# Nanobody edits against a Saccharomycetales protease propeptide/inhibitor

Target, the protease propeptide/inhibitor: MSQPSKSSFIFRCKESTGDEELSKLKQDVVGKGGTITHEYTLFKGFAATLPEDSVTALEEHPHIEAVEKDQEVKIQ

Starting nanobody (numbered sequentially, not by an antibody scheme): EVKLVESGGGLVQPGGSLRLSCAASGSILIFRIMGWYRQTPGKQRDLVADISIGGREFYGDSVKGRFTISRDNTKNTVYLQMNSLKPEDTAVYYCYGLVGIVNVYWGQGTQVTVSS

Backbone model:
Amino acid sequence: MSQPSKSSFIFRCKESTGDEELSKLKQDVVGKGGTITHEYTLFKGFAATLPEDSVTALEEHPHIEAVEKDQEVKIQ
Amino acid sequence: EVKLVESGGGLVQPGGSLRLSCAASGSILIFRIMGWYRQTPGKQRDLVADISIGGREFYGDSVKGRFTISRDNTKNTVYLQMNSLKPEDTAVYYCYGLVGIVNVYWGQGTQVTVSS
Repeated sequence: MSQPSKSSFIFRCKESTGDEELSKLKQDVVGKGGTITHEYTLFKGFAATLPEDSVTALEEHPHIEAVEKDQEVKIQ
Repeated sequence: EVKLVESGGGLVQPGGSLRLSCAASGSILIFRIMGWYRQTPGKQRDLVADISIGGREFYGDSVKGRFTISRDNTKNTVYLQMNSLKPEDTAVYYCYGLVGIVNVYWGQGTQVTVSS
């Protein structure tokens, strides 16, 4: 049985995103089985863990500017 | 510890151009996001631009179309090309970098002054 593992992602939101919209977006992530792990003050965004197959729909969310996966960065 | 050092600031006339550099003391591949903030006296800090390790570029609304961010991993440097400069772009520009999820590194800042 193959189950998608959860990975950590950084969600970057548009800078025009209001606090209410940001809160709703985080709730959507939790509703998809995610866990919010960090909330940024440097830019509008947050880090969360969630199954990789759940992230695709969030990439198209109107308030999301980008989603970056936390893993597979190798320092040489 | 990794240090970030900005350079390229200065005085320029409105409509002019400057190129800022942010050099890291080590590999910039540890930074999943690198970019620039600016601080204008008496105003809130502005996110100017940043670039992810995957190459995605983000720009503040007030600079979009005029500024371009880029990274050169072989020189461990991030650049900010600033064109069509306006007096409201006058600020101290700070380089920053995010390591992992939470750790943010900052440079010392470089002054950019746009005045006739």

All structures and effects on binding described here are computer predictions, not measurements.

## Step 1: V99L

V99L slightly enlarges a hydrophobic side chain in the binder's CDR3, where the valine has no stable contact with the target. Here's what V99L is predicted to do to this binder: it keeps affinity about unchanged.

The leucine finds no lasting partner either, so the added carbon appears to have nothing to bury against. The starting design remains the parent sequence.

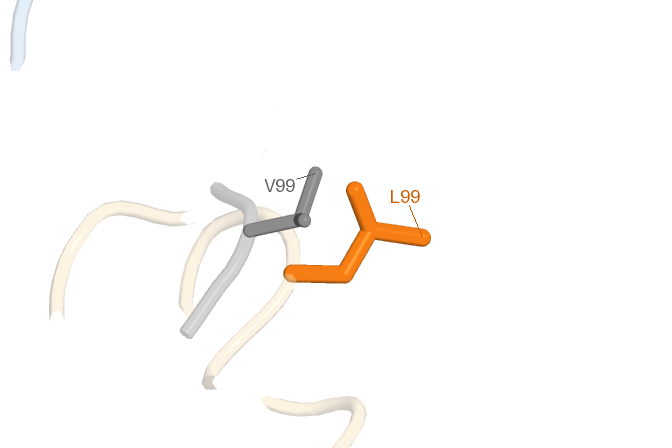
V99L in close-up, with the old side chain gray and the new one orange; target residues, blue in these views, are too distant to be drawn here. In every panel, a dashed line is a polar contact in that particular model; the discussion ignores those that don't recur across predictions.

## Step 2: D50N

Binder D50, in CDR2, forms a salt bridge with R12 on a strand of the target. D50N keeps the side chain's size and removes its charge. Introducing D50N is expected to lower binding to the target.

The variant cannot be placed on the target with confidence, so its contacts are unknown. Asparagine can still hydrogen-bond but cannot balance an arginine's charge, which suggests that the charge pairing is what matters. D50 stays.

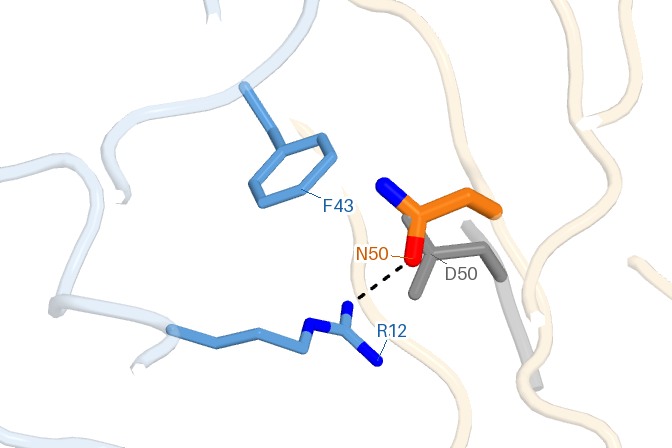
D50N, shown with target residues R12 and F43.

## Step 3: I53G

I53G removes the side chain of a CDR2 residue that has no persistent hold on the target in the parent sequence. I53G binding outlook, as modelled: likely neutral.

The glycine makes no steady contact either. Nearby, binder F58 trades its contact with target A66 for one with E15. The isoleucine seems to contribute little at this stage, but removing it gains nothing, and the edit is not kept.

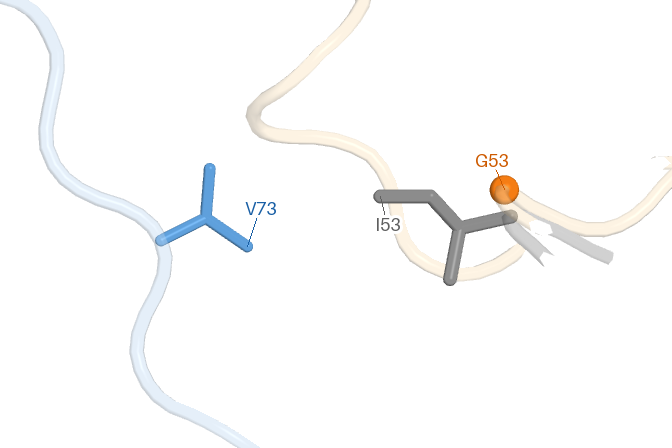
I53G, shown with target residue V73.

## Step 4: Y96S/L98V

Both edits shrink CDR3 side chains. Binder Y96 rests against L42 in a target loop, and binder L98 lies against target Y40. Versus the parent sequence, Y96S/L98V is predicted to bind worse.

No reliable bound arrangement emerges. Serine and valine probably leave the hydrophobic surface around Y40 and L42 poorly covered, although the loss cannot be assigned to either edit alone. Both are dropped.

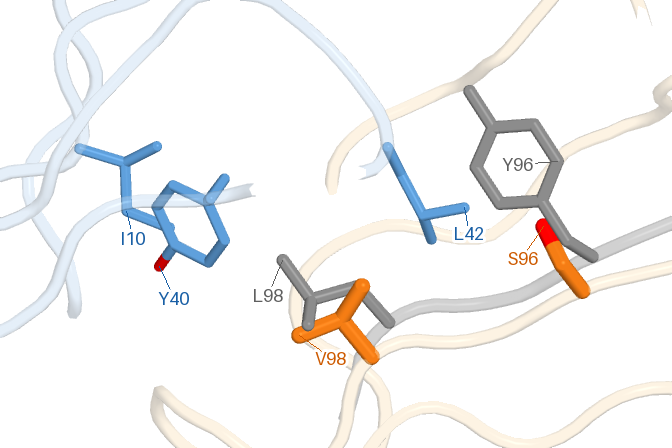
Y96S/L98V, shown with target residues I10, Y40 and L42.

## Step 5: S52G

The hydroxyl of binder S52, in CDR2, hydrogen-bonds to target E68, and S52G takes that hydroxyl away. Here's what S52G does in the prediction: it leaves affinity roughly where it was.

The glycine only grazes E68. The lost bond may be worth little because water can satisfy the glutamate in its place. The parent sequence keeps S52.

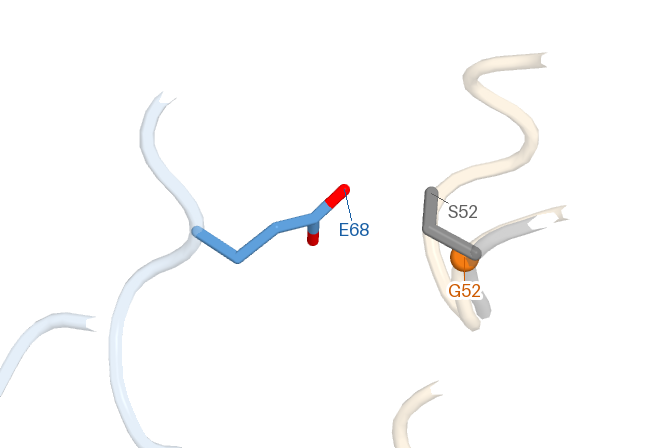
S52G, shown with target residue E68.

## Step 6: I30A/I33Y

These edits make one CDR1 side chain smaller and another larger. Binder I30 has no stable target contact, while binder I33 touches target F43. Introducing I30A/I33Y is predicted to raise binding to the target.

A30 now sits against target V73, and their backbones form a hydrogen bond. Y33 keeps the contact with F43. The neighbors engage as well: binder I28 makes a backbone-to-backbone hydrogen bond with target I75, binder L29 meets E72, and binder R32 hydrogen-bonds to the backbone of Q71.

CDR1 thus lies along the target's C-terminal tail, much like one strand beside another. A small residue at position 30 may let the backbones approach, and tyrosine may suit the aromatic F43, but neither edit is tested alone. This variant becomes the parent sequence.

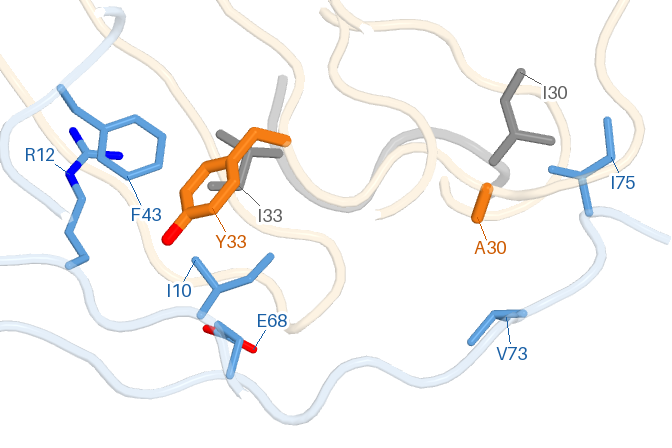
I30A/I33Y, shown with target residues I10, R12, F43, E68, V73 and I75.

## Step 7: V99L

V99L is now applied to the parent sequence carrying A30 and Y33, in which binder V99 still has no steady partner on the target. V99L predicted binding outlook: likely positive.

L99 makes no lasting target contact, so the contacts do not explain the gain. An indirect effect on loop shape is possible. Since the same edit is neutral in step 1, its value seems to depend on the surrounding sequence. L99 is carried forward.

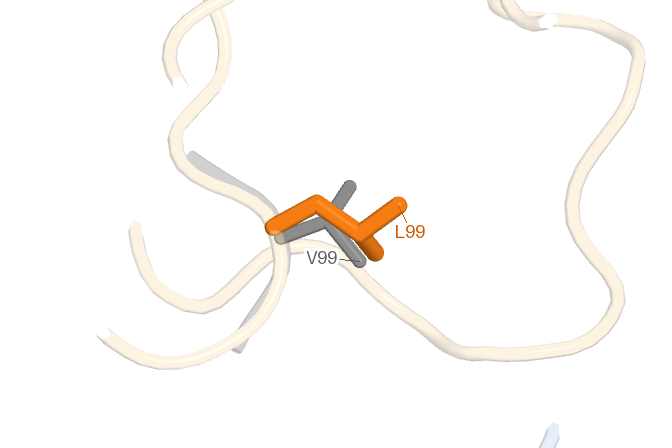
V99L, with no target residue near enough to be drawn.

## Step 8: A30H/Y96V

Binder A30 touches target V73 and pairs with its backbone, and binder Y96 contacts target L42. The edits put a ring at the first position and remove one from the second. Versus the parent sequence, A30H/Y96V is expected to bind far worse.

V96 still reaches L42, but H30 loses its hold on V73. The backbone bond from binder I28 to target I75 also goes, as do the contacts of binder L29 with E72 and of binder framework residue N76 with I75. Histidine may be too bulky beside the tail, as the original isoleucine may have been, though thinner coverage of L42 could also contribute. Neither edit is kept.

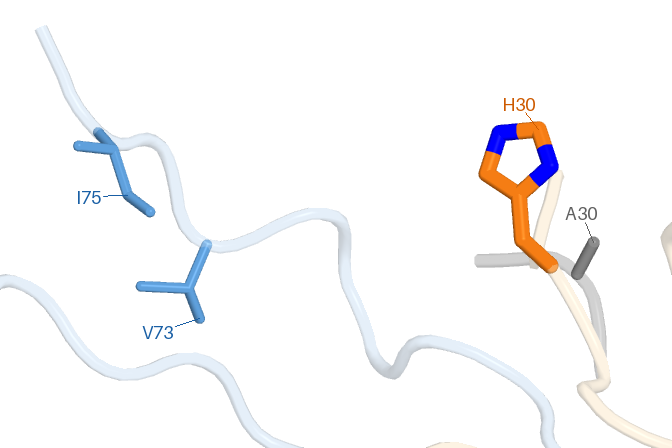
The A30H edit, shown with target residues V73 and I75.

## Step 9: F58I

The ring of binder F58, in CDR2, lies across target R12, E65 and A66. F58I substitutes a smaller, branched hydrophobic side chain. Here's what F58I is computed to do: it keeps affinity much the same.

I58 touches only R12, and binder R32 loses its packing against target Q71. An aromatic ring therefore seems dispensable here, perhaps because an uncharged, nonpolar neighbor for R12 is enough. F58 stays in the parent sequence.

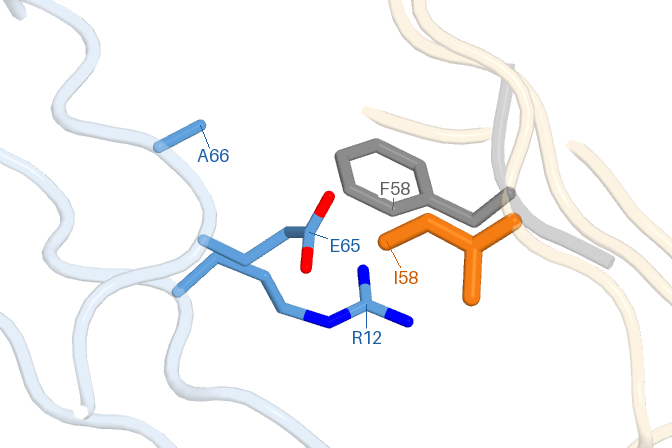
F58I, shown with target residues R12, E65 and A66.

## Step 10: S27T/L29Y

In CDR1, binder S27 just brushes target I75, and binder L29 lies against target E72 and K74. Both edits add bulk. Introducing S27T/L29Y is predicted to leave binding to the target essentially intact.

T27 remains marginal, Y29 keeps the same partners, and binder I28 gains a contact with K74. The long, flexible side chains of E72 and K74 can probably accommodate either leucine or tyrosine. The pair is not carried forward.

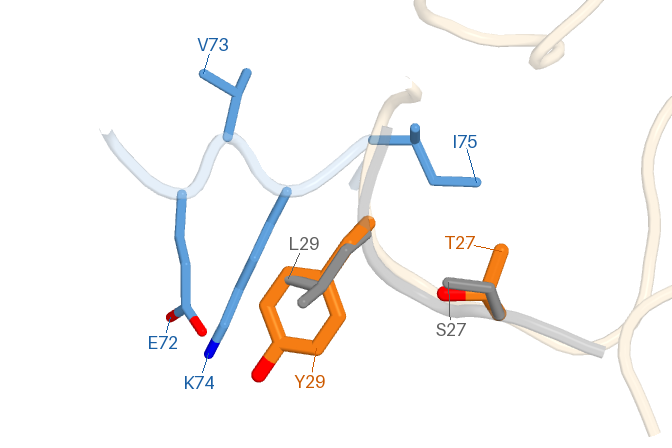
S27T/L29Y, shown with target residues E72, V73, K74 and I75.

## Step 11: R32N

Binder R32, in CDR1, touches target I10, D70 and Q71. It forms a salt bridge with D70 and a hydrogen bond to the Q71 backbone. R32N replaces it with a short, neutral amide. R32N binding outlook, as computed: likely strongly positive.

N32 keeps the I10 contact and hydrogen-bonds to D70, while binder I101 in CDR3 gains a contact with target S8. I101 also touches I10 and D70, so the two binder loops share this patch. The compact asparagine may satisfy D70 without crowding the site or requiring a long, charged side chain to be immobilized. In contrast to step 2, giving up a salt bridge is favorable here. The variant becomes the parent sequence.

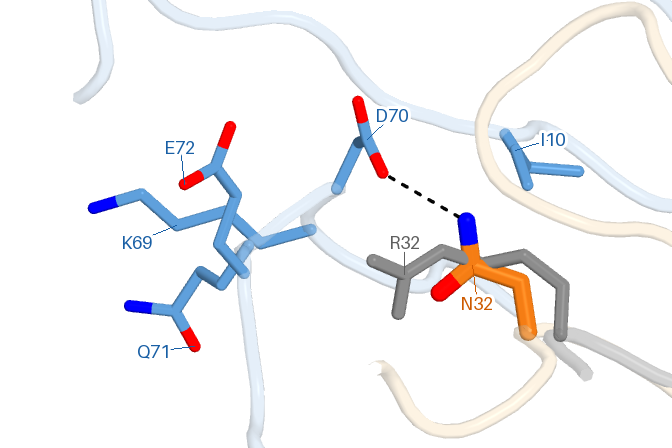
R32N, shown with target residues I10, K69, D70, Q71 and E72.

## Step 12: F58Q/V102H

These edits make two hydrophobic positions polar. Binder F58 covers target R12, E65 and A66, and binder V102, in CDR3, contacts target H38. Versus the parent sequence, F58Q/V102H is modelled to bind much worse.

Q58 touches and hydrogen-bonds to R12 but no longer reaches E65 or A66, and H102 stays against H38. Binder R56 picks up A66, while binder I101 loses S8. Isoleucine at position 58 gives up the same contacts harmlessly in step 9, so the likelier cost is the added polarity at 58, the larger histidine at 102, or both. The edits are discarded.

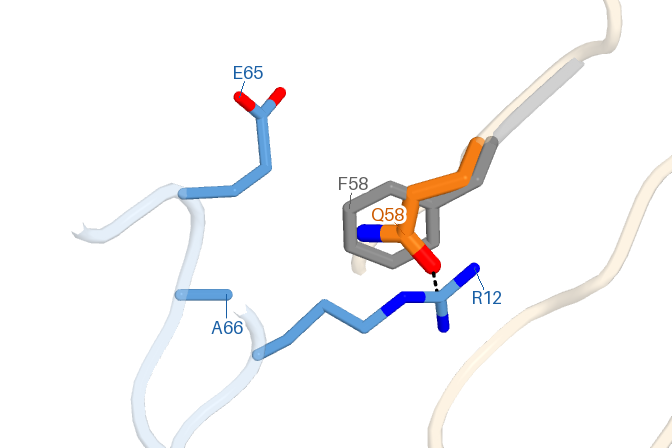
The F58Q edit, shown with target residues R12, E65 and A66.

## Step 13: I28L

I28L swaps a CDR1 residue for its isomer. Binder I28 holds target I75 through a backbone-to-backbone hydrogen bond. Here's what I28L is expected to do: it keeps affinity about level.

L28 makes the same bond. Because that bond uses only main-chain atoms, the branching of the side chain probably matters little. The parent sequence retains I28.

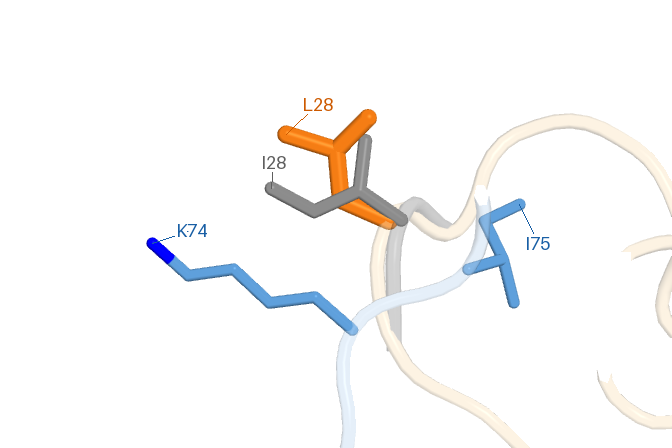
I28L, shown with target residues K74 and I75.

## Step 14: I53M/G54Y

In the current parent sequence, binder I53 touches target V73, and binder G54 lies at the edge of contact with target E68. The edits lengthen the first CDR2 side chain and add a large ring beside it. Introducing I53M/G54Y is predicted to lower binding to the target sharply.

M53 contacts Q71 instead of V73. Y54 lies against E68 and K69 and hydrogen-bonds to the K69 backbone. Binder N32 gains a bond to the Q71 backbone, and binder Y33 reaches I10. However, CDR1 loses its backbone bonds to V73 and I75, along with the contact between binder L29 and E72. The extra bulk in CDR2 may displace the tail, at a cost the new contacts do not repay. Neither edit is retained.

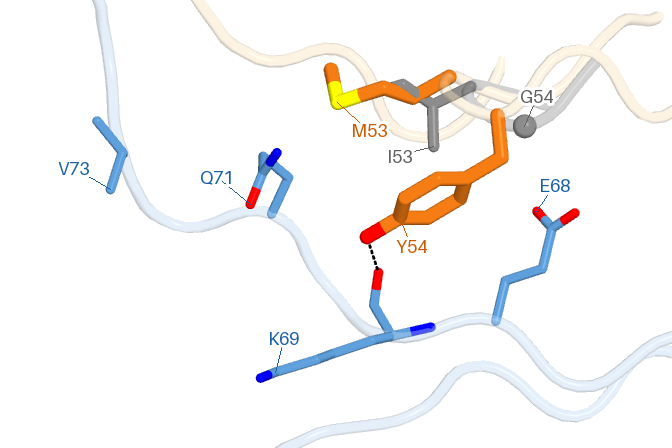
I53M/G54Y, shown with target residues E68, K69, Q71 and V73.

## Step 15: A30G/I101V

Each edit removes a methyl group. Binder A30 touches and pairs with target V73. Binder I101 nestles among target S8, I10, H38, A47 and D70, and its backbone hydrogen-bonds to Y40. A30G/I101V predicted binding outlook: likely strongly negative.

V101 keeps the Y40 bond and the contacts with A47 and D70, but falls short of S8, I10 and H38. G30 lets go of V73, and binder I28, L29 and I53 also lose their links to the tail. Binder Y33 gains a contact with E68. Valine probably underfills the pocket, and glycine may leave CDR1 too flexible, with no methyl to set against V73. The two effects cannot be separated, and both edits are dropped.

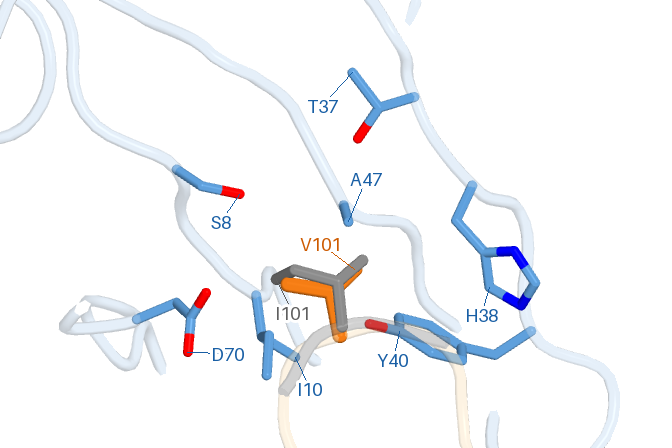
The I101V edit, shown with target residues S8, I10, T37, H38, Y40, A47 and D70.

## Step 16: F58R

F58R introduces a positive charge where binder F58 contacts target R12, E65 and A66. Versus the parent sequence, F58R is predicted to bind far worse.

R58 touches and forms salt bridges with E15 and E65, but it also lies against the like-charged R12. Binder S27 gains a contact with Q76, Y33 gains one with E68, and N32 bonds to the Q71 backbone. Meanwhile, binder I28 loses its bond to I75, and L29 leaves E72 and K74. Since isoleucine is tolerated here, the likely problem is repulsion beside R12, the partner of binder D50, with the disturbance extending to CDR1. F58 stays.

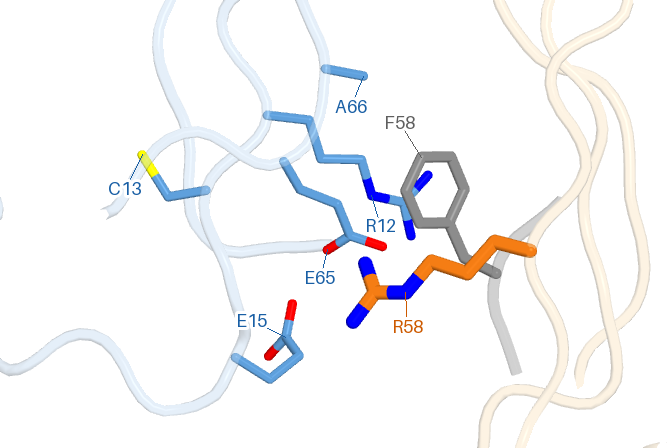
F58R, shown with target residues R12, C13, E15, E65 and A66.

## Final design

The best design is the one from step 11, carrying I30A/R32N/I33Y/V99L. It is predicted to bind far better than the starting nanobody, and its interface is modelled with confidence.

Final sequence: EVKLVESGGGLVQPGGSLRLSCAASGSILAFNYMGWYRQTPGKQRDLVADISIGGREFYGDSVKGRFTISRDNTKNTVYLQMNSLKPEDTAVYYCYGLLGIVNVYWGQGTQVTVSS

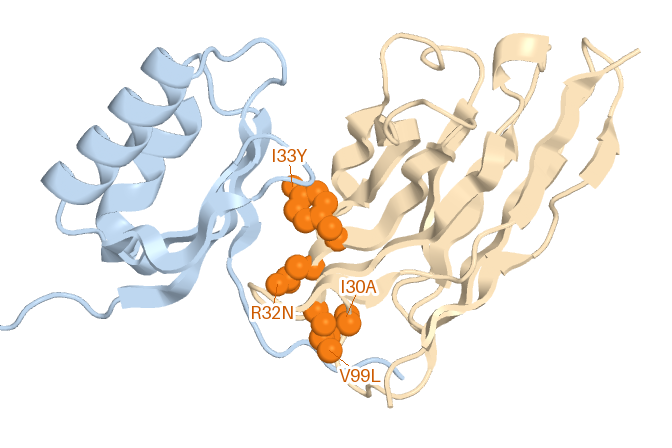
The whole final complex, with the target pale blue, the binder pale orange and the side chains that differ from the start as orange spheres.

## What the predictions favor against this target

The predictions favor a binder that pairs its backbone with the target's C-terminal tail. Binder I28 and A30 bond to target I75 and V73, and framework T74 bonds to target Q76. Position 30 appears to need a small side chain, as variants with isoleucine, histidine or glycine all lack the V73 pairing. Positions 27 to 29 tolerate the substitutions tried. Most of the large predicted losses involve disrupted tail contacts, so extra bulk at positions 53 and 54 is a risk.

On the target's sheet, the predictions favor a compact, neutral hydrogen-bonding residue at binder position 32 for target D70, and a full-sized isoleucine at 101 for the pocket around target I10 and A47. Target R12 is best met by a negative charge at position 50 and a nonpolar residue at 58. A positive charge at 58 is disfavored even when it makes salt bridges.

The favored design also keeps hydrophobic cover over the region from target H38 to F43. Binder Y37, Y96, V104 and W106 surround L42, while L98 meets Y40, V102 meets H38 and Y33 meets F43. Variants with smaller or more polar residues at 96, 98 or 102 are predicted to bind worse, although each includes a second edit. Leucine at 99 is favored once A30 and Y33 are present, for reasons its contacts do not reveal.